# Nanobody substitutions against an AsnC/Lrp domain protein

The target is the transcription regulator AsnC/Lrp ligand binding domain-containing protein.

Target sequence: MVHAFIMVKTGAGESEQLLGPIRELEAVTEAHIVAGAYDVIAEVDTDAVYEVLKTASTRIQGLDGVADTKTYISLDD

Starting nanobody, numbered sequentially along its chain: QLQLVESGGGLVQAGGSMRLSCAASRNIADLMNGWHRQAPGKQRELVAKIIFGFLRYADSVKGRFTISRDNTKNTVYLQMNSLKVEDTAVYYCAAYDSDTQESYWGQGTQVTVSS

Every structure and effect on binding here is a computed, presumably reasonable guess, and none is a measurement.

## Round 1: R56Y

Can you predict what R56Y does to complex formation?

Result: Complex formation is predicted to be strongly disfavoured, and the starting nanobody remains the working design.

In the binder's CDR2, R56 forms salt bridges with target E30 and E43. With tyrosine, no reliable binding arrangement emerges. The rigid ring may fit poorly here, so this alone does not show that the salt bridges are essential.

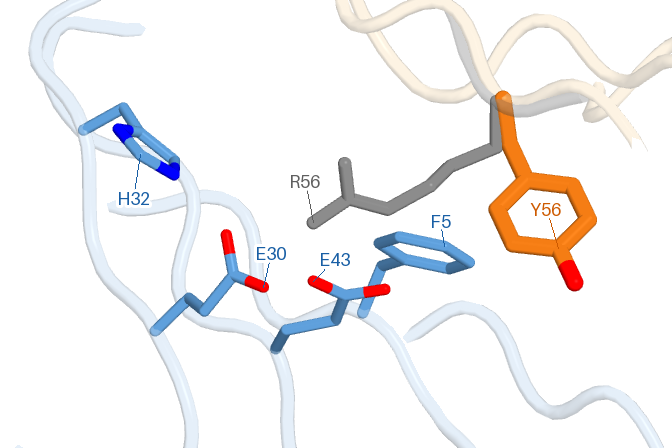
R56Y overlaid on the earlier pose, with the old side chain gray, the new one orange, and target F5, E30, H32 and E43 blue. Only one of the repeated predictions is pictured each time, with dashes for its possible hydrogen bonds; the text follows the consensus of the predictions, so the two can differ.

## Round 2: G53S

G53S: good idea or bad idea for binding?

Result: Good idea; predicted affinity rises, and S53 joins the working design.

This CDR2 glycine has no steady partner, whereas serine hydrogen-bonds to the backbone of target loop residue A35, a plausible source of the gain. Elsewhere, binder R44 gains a salt bridge to target D76 and binder S103 meets target L75, while binder M32 and F54 lose touch with target F5 and H32, respectively.

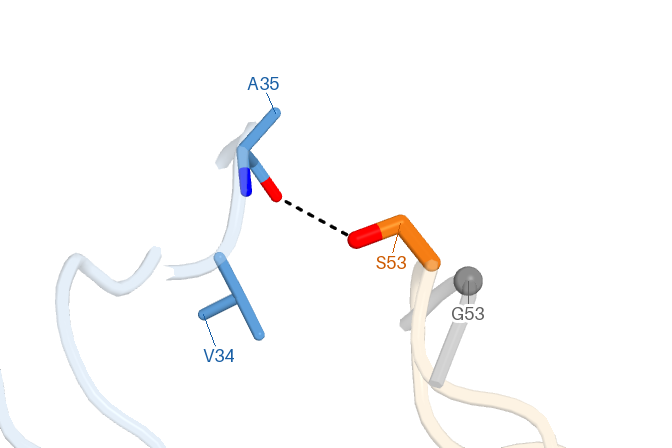
G53S with target V34 and A35.

## Round 3: Q101I

For binding, is Q101I an upgrade or a downgrade?

Result: A large predicted downgrade, so Q101 stays.

The CDR3 glutamine only grazes target L53, and isoleucine only grazes target I73, so the added hydrophobic surface finds little to cover. Meanwhile, binder R44 loses its salt bridge to target D76, and binder H36 leaves target L75. These indirect losses may contribute.

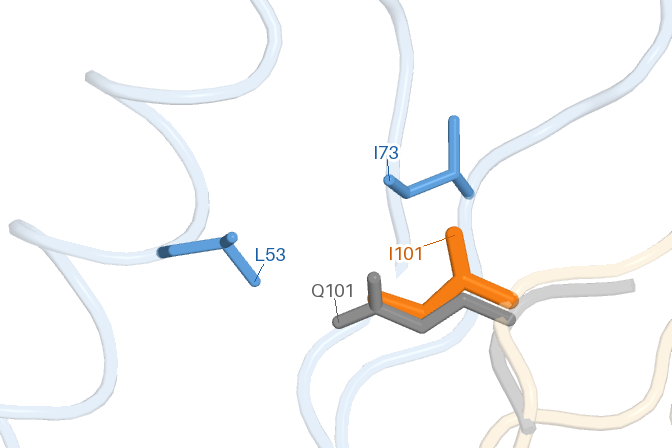
Q101I with target L53 and I73.

## Round 4: S53M + R56Y

How do you expect S53M + R56Y to affect complex formation?

Result: The complex is predicted to be strongly disfavoured, and neither substitution is kept.

Methionine lacks the hydroxyl that suits the backbone of target A35, and tyrosine cannot reproduce arginine's salt bridges to target E30 and E43. The binder can no longer be placed with confidence. Since R56Y already fares badly alone, methionine's share is unknown.

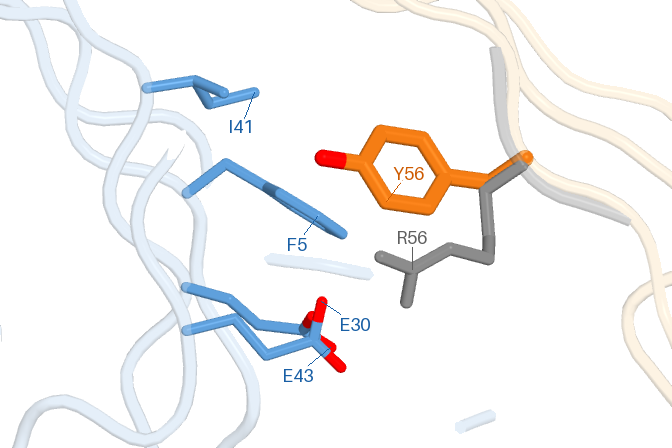
R56Y overlaid on the earlier pose, with target F5, E30, I41 and E43.

## Round 5: D30V

Is D30V a good idea or a bad one for binding?

Result: Bad idea; predicted binding drops, and D30 stays.

This CDR1 position hydrogen-bonds to target Y72 through its own backbone, so valine preserves the bond. Framework residues H36 and R44, however, lose contacts with target D76. The local contact does not explain the decline.

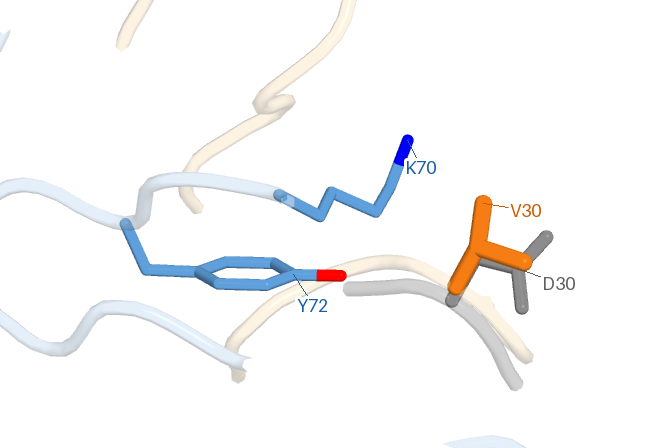
D30V with target K70 and Y72.

## Round 6: K49H + S53R + Y96W

Is K49H + S53R + Y96W an upgrade or a downgrade for binding?

Result: A steep predicted downgrade, leaving the working design unchanged.

Binder K49 touches target F5, hydrogen-bonds to S74 and pairs with D77. Binder S53 holds the target's A35 backbone, and Y96 in CDR3 rests against target Y72 and I73. The variant has no dependable placement. Lost charge or crowding by the larger side chains could be responsible.

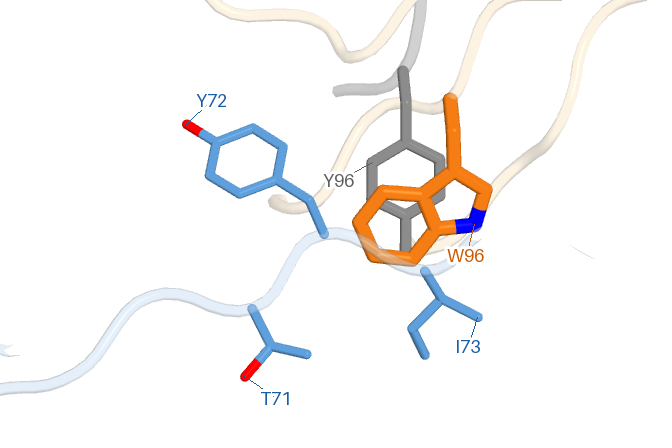
Y96W with target T71, Y72 and I73.

## Round 7: M32V

What is your prediction for complex formation with M32V?

Result: It is computed to be strongly disfavoured, so M32 stays.

Methionine in CDR1 lies against target Y72, and with valine no convincing complex emerges. Both side chains are hydrophobic, which suggests that reach and flexibility matter: short, branched valine may be unable to meet the ring.

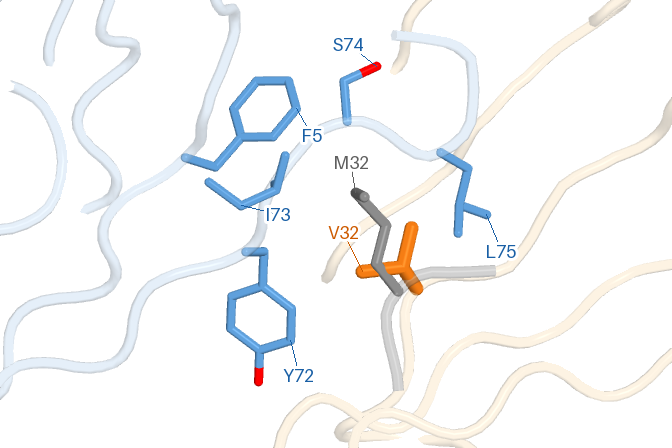
M32V with target F5, Y72, I73, S74 and L75.

## Round 8: I51T + F54W

What about I51T + F54W: good idea or bad?

Result: Bad idea; predicted binding drops sharply, and both are discarded.

In CDR2, I51 sits against target F5, M7 and Y72, and F54 against target F5 and I41. The variant's position on these strands is uncertain. Threonine brings polarity to a hydrophobic patch and tryptophan adds bulk, and either could disturb the fit.

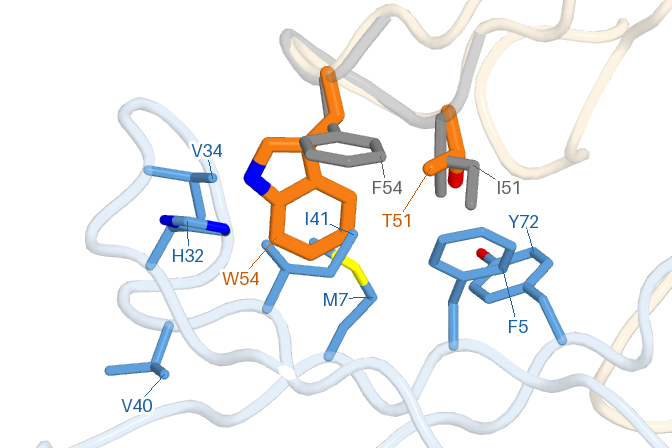
I51T + F54W overlaid on the earlier pose, with target F5, M7, H32, V34, V40, I41 and Y72.

## Round 9: D99L

Does D99L upgrade or downgrade binding?

Result: The prediction is a large downgrade, and D99 stays.

The CDR3 aspartate forms a salt bridge with target K70, while leucine finds no lasting partner. Losing that charge pair is the likeliest explanation, although the binder's framework also gives up contacts with target D76.

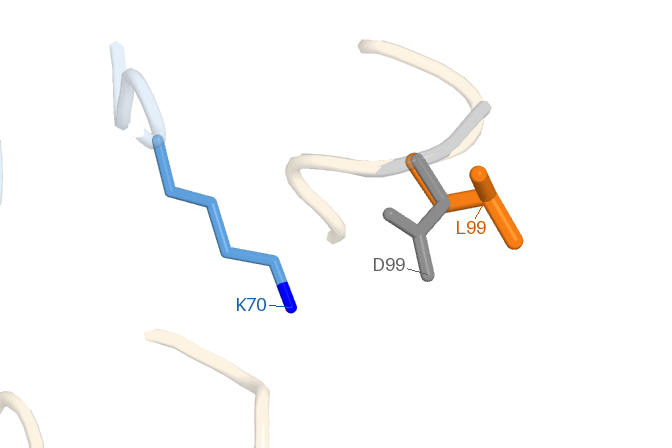
D99L with target K70.

## Round 10: M32L + F52Y + Y96F

Can you predict complex formation after M32L + F52Y + Y96F?

Result: It is predicted to be strongly disfavoured, and none is carried forward.

Binder L32 keeps target Y72 and adds F5 and S74. Binder Y52, in CDR2, keeps target M7, Y38 and Y72 and adds a hydrogen bond to Y72. Binder F96 still meets target Y72 and I73. Binder H36 and R44 lose contacts with target D76, but binder K49 gains a salt bridge there. The contacts do not account for so large a decline.

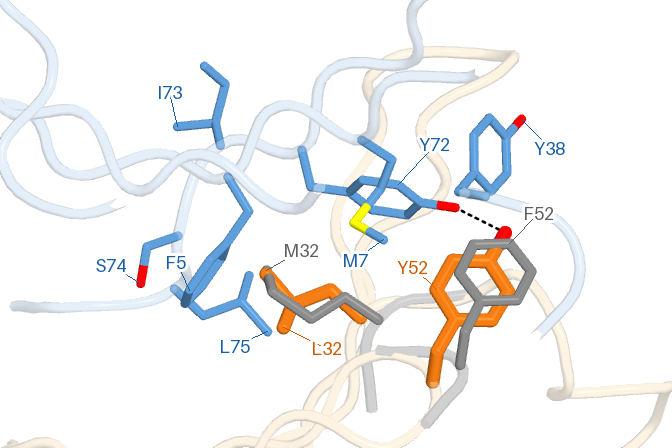
M32L + F52Y with target F5, M7, Y38, Y72, I73, S74 and L75.

## Round 11: K49Y + I51M + Y96V

K49Y + I51M + Y96V: good or bad for binding?

Result: Bad; modelled binding weakens, and the working design stands.

Binder Y49 trades lysine's salt bridge with target D77 for hydrogen bonds to the target backbone at L75 and D76. Binder M51 keeps isoleucine's partners, while V96 keeps target Y72 but exchanges I73 for L75. The new bonds may not repay the lost charge, ring and framework contacts with target D76.

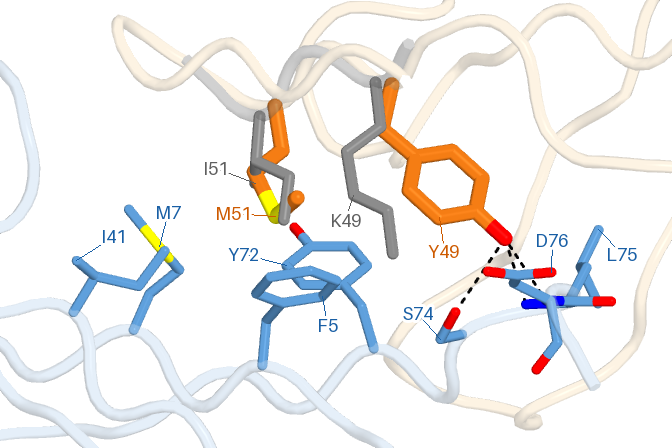
K49Y + I51M with target F5, M7, I41, Y72, S74, L75 and D76.

## Round 12: I51M + F54L

For binding, is I51M + F54L an upgrade or a downgrade?

Result: A large computed downgrade, so neither is kept.

Binder I51 and F54 together cover target F5, M7, I41 and Y72. Their replacements are also hydrophobic, yet yield no trustworthy arrangement. Shape probably matters on this patch, though neither substitution is tested alone.

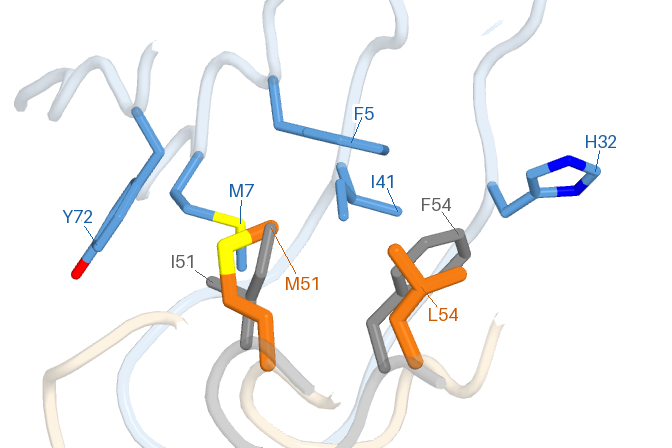
I51M + F54L with target F5, M7, H32, I41 and Y72.

## Round 13: F54Y + S103A

What do you expect F54Y + S103A to do to complex formation?

Result: Complex formation is predicted to be favoured, and both enter the working design.

Tyrosine preserves the ring's contacts with target F5 and I41, reaches target H32 and E43, and hydrogen-bonds to that glutamate. In CDR3, alanine touches target L75 just as serine does. The added hydroxyl is an appealing explanation, but the gain belongs to the pair.

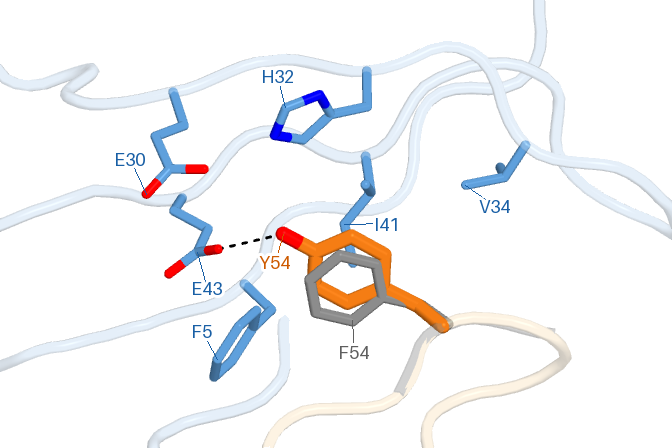
F54Y with target F5, E30, H32, V34, I41 and E43.

## Round 14: I51N + Y54E

Is I51N + Y54E a good idea or a bad one?

Result: Bad idea; expected affinity falls steeply, and both are dropped.

Binder I51 and Y54 cover the hydrophobic surface around target F5, and without them the binder cannot be reliably positioned. Polar replacements probably suit that surface poorly, and glutamate may also repel target E43.

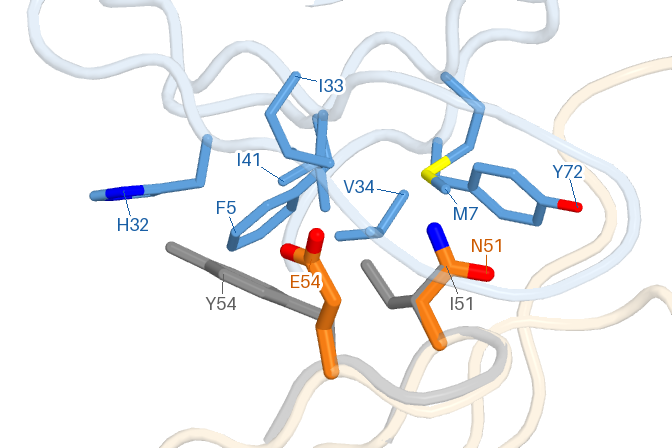
I51N + Y54E overlaid on the earlier pose, with target F5, M7, H32, I33, V34, I41 and Y72.

## Round 15: F52Y + Y54L

Would you call F52Y + Y54L an upgrade or a downgrade?

Result: A large predicted downgrade, so F52 and Y54 stay.

Binder Y52 again adds a hydrogen bond to target Y72. Binder L54 retains target F5 and I41 but loses H32 and E43, and binder R44 loses its salt bridge to target D76. Removing the ring at 54 or burying a hydroxyl at 52 could each be costly.

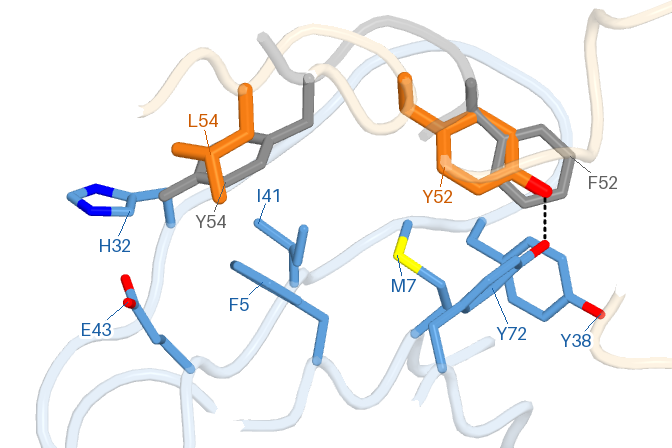
F52Y + Y54L with target F5, M7, H32, Y38, I41, E43 and Y72.

## Round 16: R56E + Y96F + Q101F

Can you predict how R56E + Y96F + Q101F affects complex formation?

Result: The complex is predicted to be favoured, and all three join the working design.

Where binder Q101 only brushes target L53, F101 nestles against target helix residues V49 and L53 and strand residues T71 and I73. Binder F96 keeps target Y72 and I73 and adds L75. Binder E56 gives up the salt bridge to target E43 and sits near the like charge of target D76. That aspartate loses contacts with binder H36 and R44 but gains binder L46 and a salt bridge to K49. Better CDR3 packing may outweigh an electrostatic cost, though no substitution is isolated.

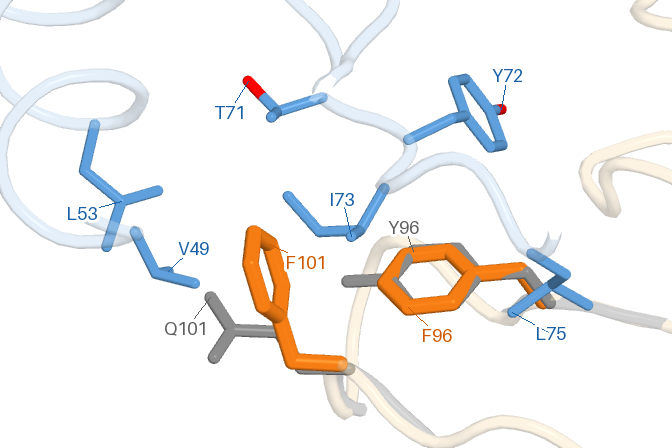
Y96F + Q101F with target V49, L53, T71, Y72, I73 and L75.

## Round 17: Y54N

Y54N: good idea or bad idea for binding?

Result: Bad idea; predicted binding drops sharply, and Y54 stays.

Tyrosine lies against target F5 and I41 while hydrogen-bonding to target E43. Asparagine gives no credible binding arrangement. Although it can form hydrogen bonds, it probably lacks the reach and hydrophobic surface needed here.

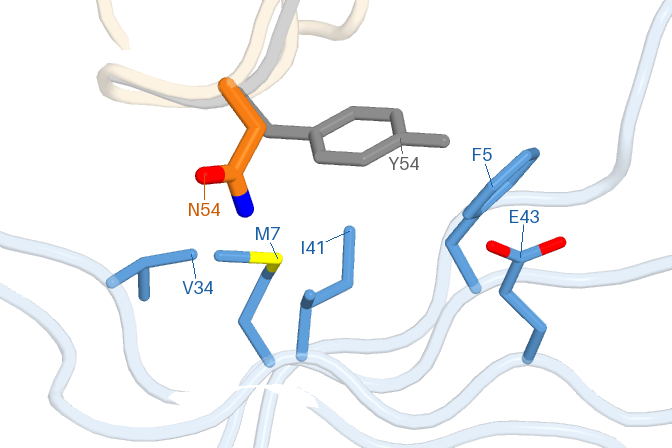
Y54N overlaid on the earlier pose, with target F5, M7, V34, I41 and E43.

## What the target wants

The best design carries G53S + F54Y + R56E + Y96F + Q101F + S103A and is predicted to bind far better than the starting nanobody.

Final sequence: QLQLVESGGGLVQAGGSMRLSCAASRNIADLMNGWHRQAPGKQRELVAKIIFSYLEYADSVKGRFTISRDNTKNTVYLQMNSLKVEDTAVYYCAAFDSDTFEAYWGQGTQVTVSS

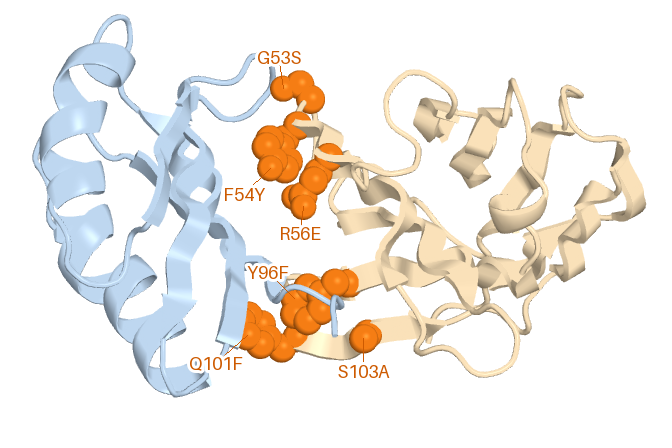
The final complex, with the target pale blue, the binder pale orange, and side chains that differ from the start as orange spheres.

The predictions favour well-shaped hydrophobic cover for target F5, M7, I41 and Y72, supplied by binder M32, I51, F52 and a phenylalanine or tyrosine at 54. In CDR3, F96 and F101 extend that cover across target I73 towards L75 and the helix, while binder A103 and W105 also meet target L75. The support for F96, F101, A103 and tyrosine over phenylalanine at 54 comes from combined substitutions.

Around this core, the predictions favour serine at binder position 53 for the target's A35 backbone and aspartate at binder position 99 for target K70. They also favour keeping binder D30 and, less certainly, K49 near the target's acidic tail. Binder position 56 need not be positive, at least alongside F96 and F101.

In the binder, they argue against R56Y, D30V, M32V, Y54N, D99L and Q101I, each unfavourable alone, and more tentatively against polar residues at 51, tyrosine at 52, and leucine or tryptophan at 54. Neither hydrophobicity nor an extra hydrogen bond is enough to improve predicted binding, which appears to depend on each side chain fitting its part of the target.